# A nanobody against a Listeria BRCT domain

The binder covered a surface where β-strands meet a helix and nearby loops, with exposed hydrophobic side chains lying among acidic ones. The target was a BRCT domain-containing protein from Listeria, possibly just one domain of it, and the binder was a 126-residue nanobody.

Target sequence: MAGEIICFTGKSRFIQSSMQEIAIINGAKISNNIQSSTTMLVVGEDAGSKLDKAQEKEIIIISDDEFMEMVGDNIIS

Starting nanobody: QVQLQESGGGLVQAGGSLRLSCAASERTDRFALMGWFRQGPGKEREFAAAIFWPLGKTYYADSVKGRFTISRDNDKNTVYLQMNSLKPDDTAVYYCAASRISLSGSYYYQGLYAYWGQGTQVTVSS

Backbone model:
């Protein structure tokens, strides 16, 4: 995840601050809002205006479950 | 503007094989999903295969599972569809598609995909 700047939004079965911490441990930075530097949006349910903004800026968007699979695969594999 | 270009279509006998390629005009690691849809004569366009680009995880329609293999080459910004044991029912225009969005369980939904190629014809004769 080095070089990624990740924004998290929406309701997730994972605690958001825990997902942010895992992202940082894996070499990412956190963006609290969608900005020009943001490279990825991780969405839970009911993501709201940040999802719209990410689509408008053509930022890669993945689910919270897919994010956790990505970081679990890096740690385990 | 993102462009997707399919190639490798053609006429093949039943039981034969073809390999389709789809080259993207930009870095494919900025897409969450790439995949293949197909539209047979008189039919609606349907899902065939997809790959979740970050992990390379693959998904298949039941009708092609075990016969088709989707794969990728990150360095060439290209996705492939290896089609084996072809049947006349596989006759279709095959479209490459890409999405910046992946939501769990949504890969089969053609409305998720914002970028499409022009299509390549695959014809399987008996």
């Amino acid at each position: 995840m080095a070089g990624e700047i990740i924004c998290f939004t929406g309701k997730s079965r994972f605690i958001q601050s825990s997902m942010q911490e895992i992202a940082i441990i894996n070499g990412a930075k956190i963006s609290n809002n969608i900005q020009s530097s943001t490279t990825m949006l991780v969405v839970g349910e009911d993501a709201g205006s940040k999802l719209d903004k990410a689509q408008e800026k053509e930022i890669i968007i993945i689910s919270d479950d897919e994010f956790m699979e990505m970081v679990g695969d890096n740690i385990i594999s | 503007q993102v462009q997707l270009q399919e190639s490798g279509g053609g006429l093949v006998q039943a039981g034969g094989s073809l390999r389709l390629s789809c080259a993207a005009s930009e870095r494919t690691d900025r897409f969450a999903l790439m995949g293949w849809f197909r539209q047979g004569p008189g039919k609606e366009r349907e899902f065939a295969a997809a790959i979740f680009w970050p992990l390379g995880k693959t998904y298949y329609a039941d009708s092609v599972k075990g016969r088709f293999t989707i794969s990728r080459d990150n360095d060439k910004n290209t996705v492939y569809l290896q089609m084996n044991s072809l049947k006349p029912d596989d006759t279709a225009v095959y479209y490459c598609a890409a999405s910046r969005i992946s939501l769990s369980g949504s890969y089969y939904y053609q409305g998720l995909y914002a970028y499409w190629g022009q299509g390549t014809q695959v014809t399987v004769s008996s």

Every structure and ranking here reflects how a structure prediction model saw the interface, and none came from a laboratory. Residues are numbered sequentially along each chain, not by an antibody scheme. Each mutant was built on and compared with the reference, the best design up to that point. Changes always refer to the nanobody.

## CDR3 along the target's strand

The first mutant was I101Y/S102F/S104G. In the starting CDR3, I101 lay against target Q55 and I61. S102 made backbone hydrogen bonds with target I61 and S63 and also bonded to E66, while S104 hydrogen-bonded to target S63. The mutant ranked lower and was dropped. The model could not place it reliably. Aromatic rings may have crowded the close backbone pairing, and glycine offered no hydroxyl, but these effects could not be separated.

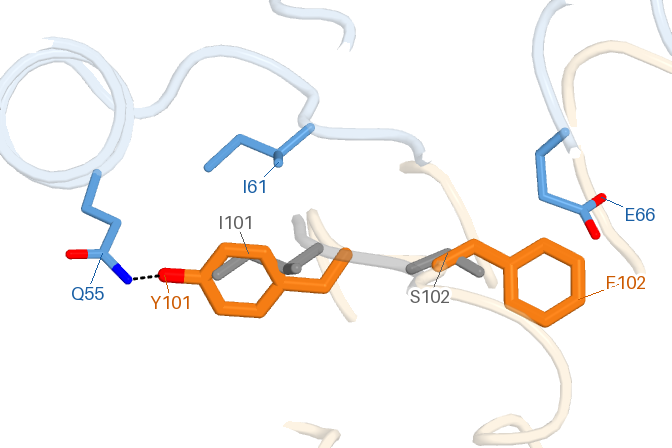
S102F and I101Y near target Q55, I61 and E66, with old side chains in gray, new ones in orange and target residues in blue. Throughout, dashed lines are the polar contacts of just the one model drawn; the text counts only contacts that most of the models share.

S104N altered only the serine that hydrogen-bonded to target S63. It was expected to help, and this mutant became the reference. N104 kept the bond to S63 and added one to target D65, while nanobody R100 gained a hydrogen bond to the backbone of target E58. The longer amide probably suited this spot because it could reach the start of the acidic helix without letting go of the strand.

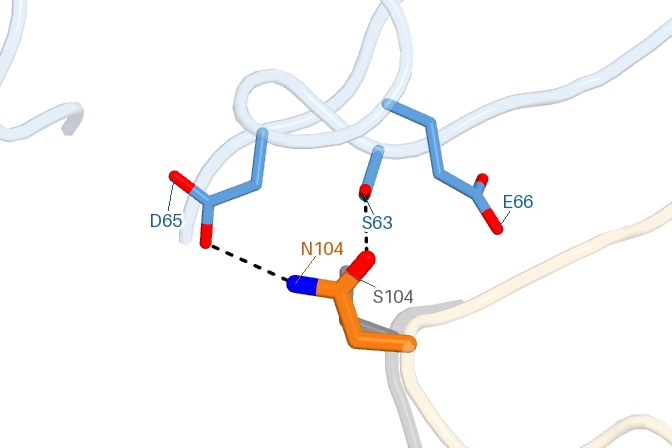
S104N with target S63, D65 and E66.

## CDR1 and CDR2 beside the helix

K57R replaced a CDR2 lysine that formed a salt bridge with E69 on the target's helix. The ranking was essentially unchanged, so the lysine stayed. Arginine made the same bridge, suggesting that either positive side chain could serve this glutamate.

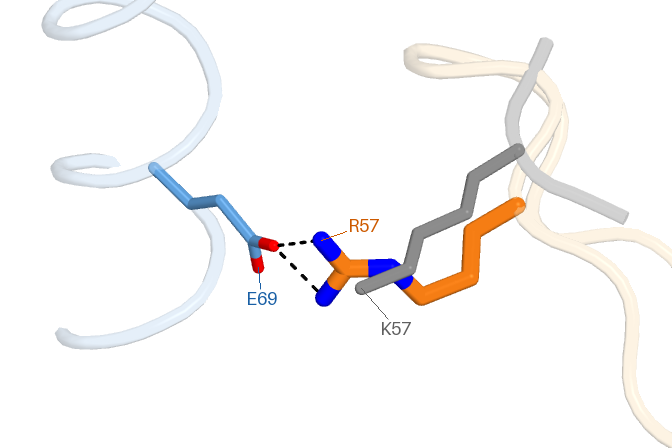
K57R opposite target E69.

R30I/L55F involved two loops. R30 in CDR1 had a salt bridge with target E4, and L55 in CDR2 rested against target E69 and M70. By the model, this mutant was much less likely to bind, and it was discarded. No dependable pose emerged. Isoleucine could not pair with a carboxylate, and phenylalanine might have been too bulky beside the helix, so either could have contributed.

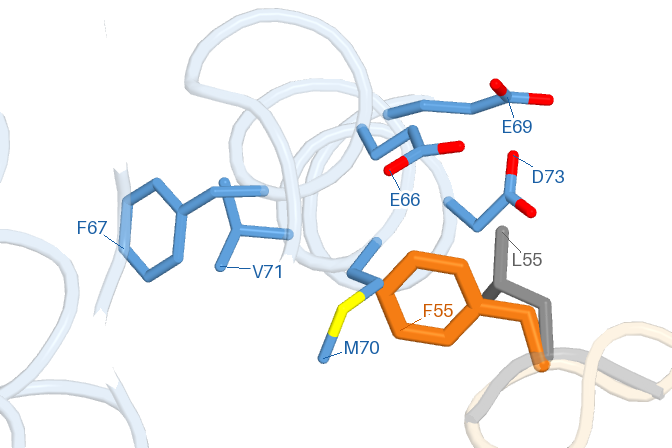
L55F near target E66, E69, M70 and D73, with the mutant laid onto the earlier design's pose.

In R30K/P54W/L55Q, the same arginine and leucine changed together with P54, which sat against target M70. The combination was predicted to impair binding and was not kept. K30 only grazed target I60, W54 still met M70, and Q55 found no consistent partner. Nanobody W53 settled against target M40, I60 and M70, while nanobody F52 lost contact with E66. The new packing apparently did not make up for the missing salt bridge and helix contacts.

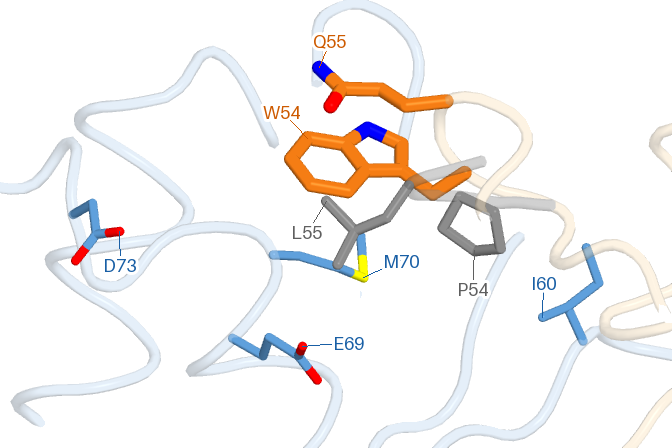
P54W and L55Q with target I60, E69, M70 and D73.

F31L/L55N exchanged a CDR1 phenylalanine that brushed target I60 and the leucine against E69 and M70. It ranked below the reference, which stood. L31 was just as peripheral as the phenylalanine, N55 made only faint contact with target M70 and D73, and nanobody F52 came away from M70. Thinner nonpolar cover over that methionine was a plausible cause, though the change in CDR1 could not be excluded.

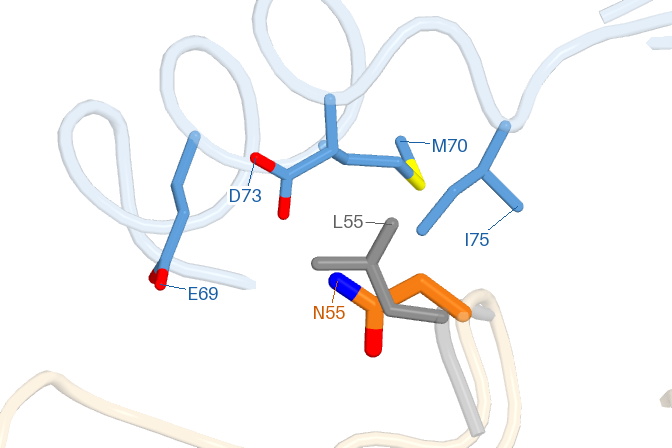
L55N near target E69, M70, D73 and I75.

W53Y/P54N/S106T came next. Neither W53 in CDR2 nor S106 in CDR3 had a consistent target partner in the reference, while P54 touched M70. The mutant was expected to enhance affinity, and all three changes were carried forward. Y53 lay across target M40, I60 and M70 and hydrogen-bonded to E4. N54 just reached target M1, T106 made no lasting contact, and nanobody L55 lost its contact with E69. Tyrosine seemed the likeliest contributor, since its ring could cover a hydrophobic patch while its hydroxyl met the acid at the rim. It was not tested alone, however.

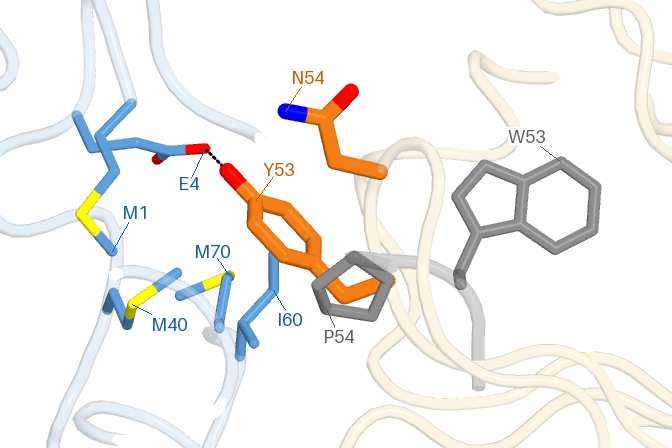
W53Y and P54N with target M1, E4, M40, I60 and M70.

## The acidic loops at target E4 and E58

R30K was then made by itself, at the arginine that bridged to target E4. It ranked far lower and was rejected. K30 made no salt bridge and only skimmed target I60, and nanobody R100 lost its hydrogen bond to the E58 backbone. Positive charge alone was evidently not enough here, in contrast to position 57. Arginine's longer reach and broad guanidinium group probably allowed a pairing that lysine could not make.

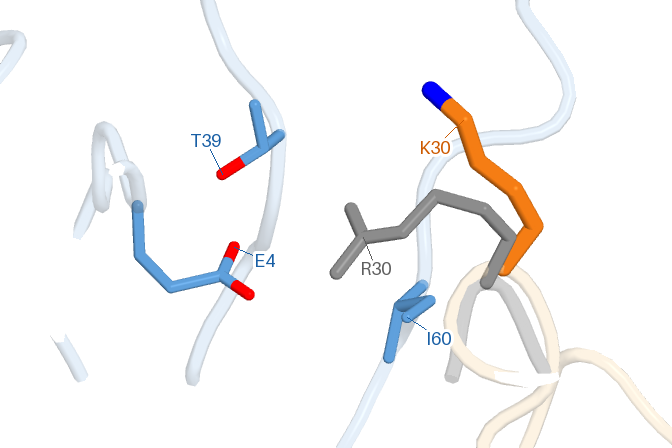
R30K with target E4, T39 and I60.

R30I put a branched hydrocarbon in place of that same partner of target E4. The change was expected to hurt severely, and R30 was retained. The model found no trustworthy placement for the nanobody. Together with the lysine result, this pointed to the arginine–E4 pair as an anchor. It also suggested that R30I could have accounted for the earlier R30I/L55F result, leaving the effect of phenylalanine unknown.

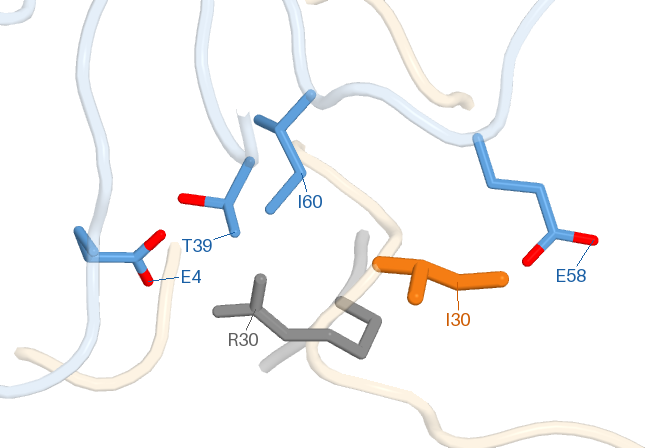
R30I near target E4, T39, E58 and I60.

R100N/Y115R moved an arginine within CDR3. R100 had a salt bridge with target E58, hydrogen-bonded to its backbone, lay along E58 and I59, and paired backbone to backbone with I61. Y115 touched E58 only lightly. The mutant was predicted to impair binding sharply and was set aside. N100 kept the I61 pairing, still touched E58 and bonded to the I59 backbone, and R115 took over the salt bridge with E58. Nanobody R30, however, lost its bridge to E4. Supplying the charge from another position may have shifted the nanobody at the expense of that distant contact.

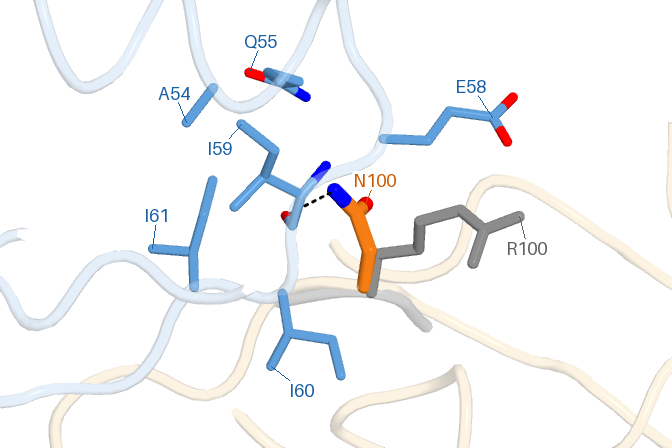
R100N with target E58, I59, I60 and I61.

## CDR2 around target M70

Y53D/L103Y replaced the tyrosine that covered target M40, I60 and M70 and bonded to E4, along with a CDR3 leucine at the fringe of target V43, S63 and E66. The model judged it far less likely to bind, and the reference was unchanged. Its position on the target was unresolved. Aspartate would have put a negative charge on a hydrophobic patch beside a glutamate, a likely mismatch, although the larger ring at 103 might also have interfered.

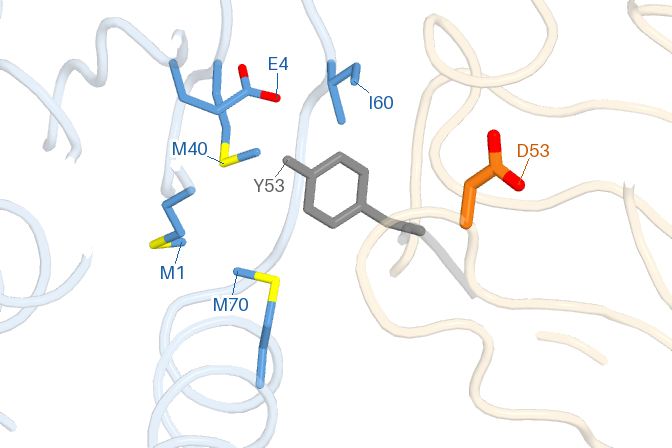
Y53D with target M1, E4, M40, I60 and M70.

N54Y enlarged a residue that had only slight contact with target M1. It was expected to reduce affinity, so asparagine remained. Y54 leaned on target M1 and M70, and nanobody L103 pressed more closely against S63. These added contacts did not explain the lower ranking, and they showed that more contact need not mean a better design.

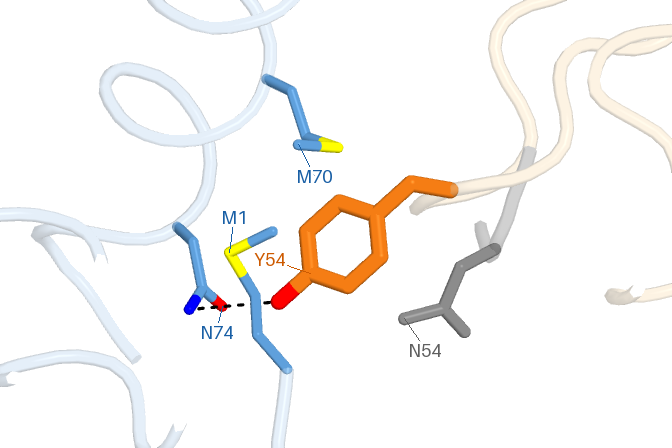
N54Y near target M1, M70 and N74.

F52Y/L55D added a hydroxyl to the ring that sat against target I62 and E66, and made an acid of L55, which had no persistent contact in this reference. The mutant ranked much lower and went no further. The model gave it no reliable pose. The hydroxyl may have been hard to bury against I62, or the aspartate may have been repelled by the helix carrying target E66 and E69.

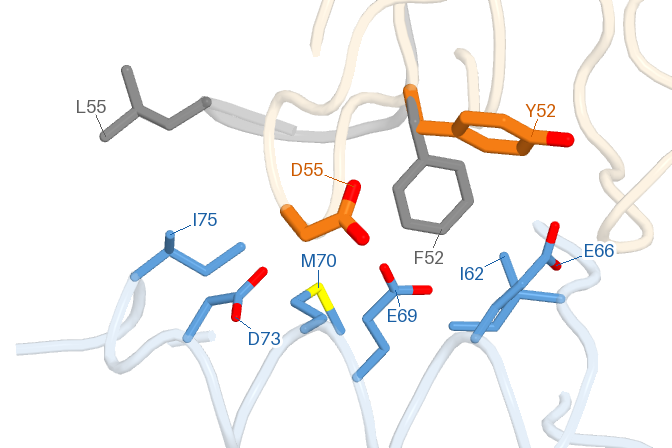
F52Y and L55D near target I62, E66, E69 and M70, with the mutant laid onto the earlier design's pose.

## CDR3 and its CDR2 neighbors

I101T/Y109E changed two CDR3 residues: I101 lay against target I61, and Y109 had no regular target contact. The pair was predicted to improve binding and became the new reference. T101 still touched I61, and E109 formed no stable contact with the target. Threonine preserved the β-branched shape that suits an extended backbone, but the contacts did not account for the gain, and neither change could be credited alone.

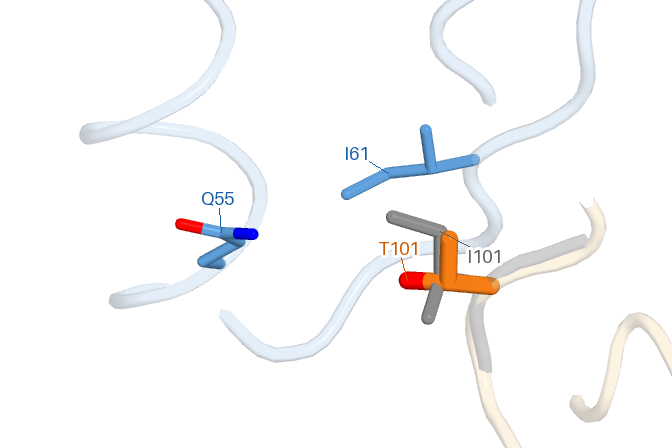
I101T with target Q55 and I61.

F52L/R100G/S102L spanned both loops. F52 rested on target I62, E66 and M70. R100 engaged E58 and I59 and paired with the I61 backbone, while S102 paired with I61 and S63 and bonded to E66. These changes were expected to hurt greatly and were not adopted. No credible pose was found. The mutant lacked an aromatic ring, a salt-bridging side chain and a hydroxyl all at once, and glycine may also have loosened the paired backbone, so no single cause could be assigned.

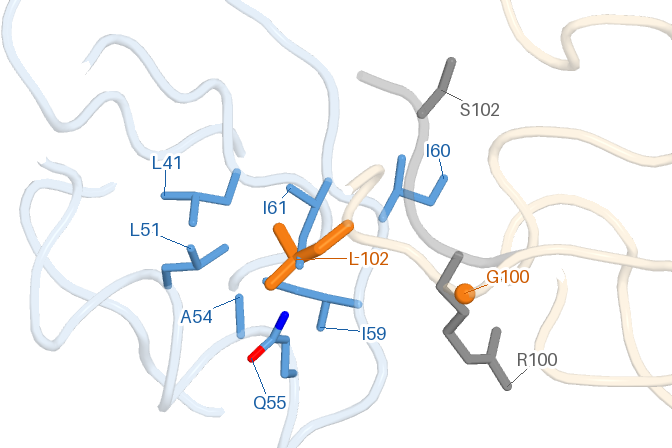
S102L and R100G near target Q55, I59, I60 and I61, with the mutant laid onto the earlier design's pose.

Y53F/L55D/R100L removed the hydroxyl that bonded to target E4, replaced a leucine now touching M70, and exchanged the arginine that bridged to E58. It ranked far below the reference and was discarded. The model could not settle on a placement. Each change plausibly worsened the match to an acidic surface, by deleting a hydrogen-bond donor, adding a negative charge or removing a positive one.

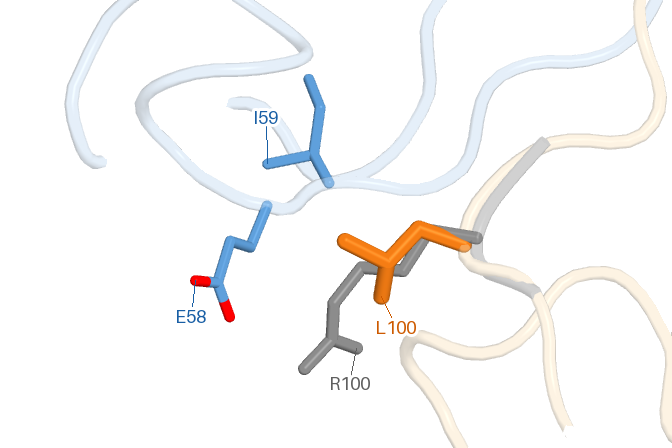
R100L near target E58 and I59, with the mutant laid onto the earlier design's pose.

## What this surface favored

The best design was the I101T/Y109E mutant, which carried W53Y/P54N/I101T/S104N/S106T/Y109E relative to the start. It ranked far higher than the starting nanobody, and the model was moderately confident of its interface.

Final nanobody: QVQLQESGGGLVQAGGSLRLSCAASERTDRFALMGWFRQGPGKEREFAAAIFYNLGKTYYADSVKGRFTISRDNDKNTVYLQMNSLKPDDTAVYYCAASRTSLNGTYYEQGLYAYWGQGTQVTVSS

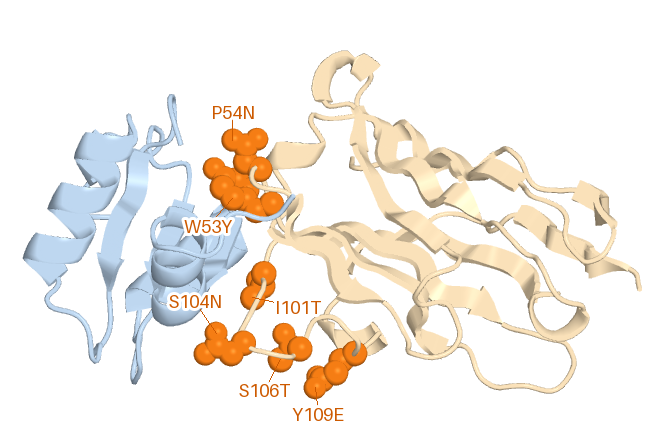
The final complex, with the target in pale blue, the nanobody in pale orange and side chains that differ from the start as orange spheres.

The predictions favored positive side chains facing the target's glutamates. The clearest requirement was arginine at nanobody position 30 for target E4, where neither lysine nor isoleucine would do. Position 57 accepted lysine or arginine for E69. R100 served E58, supported by a hydrogen bond from Y115, and every mutant replacing it ranked much lower, though always with other changes present.

In the center, the predictions favored nanobody F52 and Y53 over the patch formed by target M40, I60, I62 and M70, with the tyrosine hydroxyl reaching E4 and nonpolar L55 at the edge. Along the strand, they favored backbone pairing from R100 and S102 to target I61 and S63, a modest β-branched residue at 101, serine at 102 for E66, and asparagine at 104 to span S63 and D65.

Apart from losing R30, the most direct warning was against tyrosine at 54. Combined mutants also argued, less conclusively, against aspartate at 53 or 55, polar replacements for L55, substitutions of F52, and bulky side chains at 101 to 103.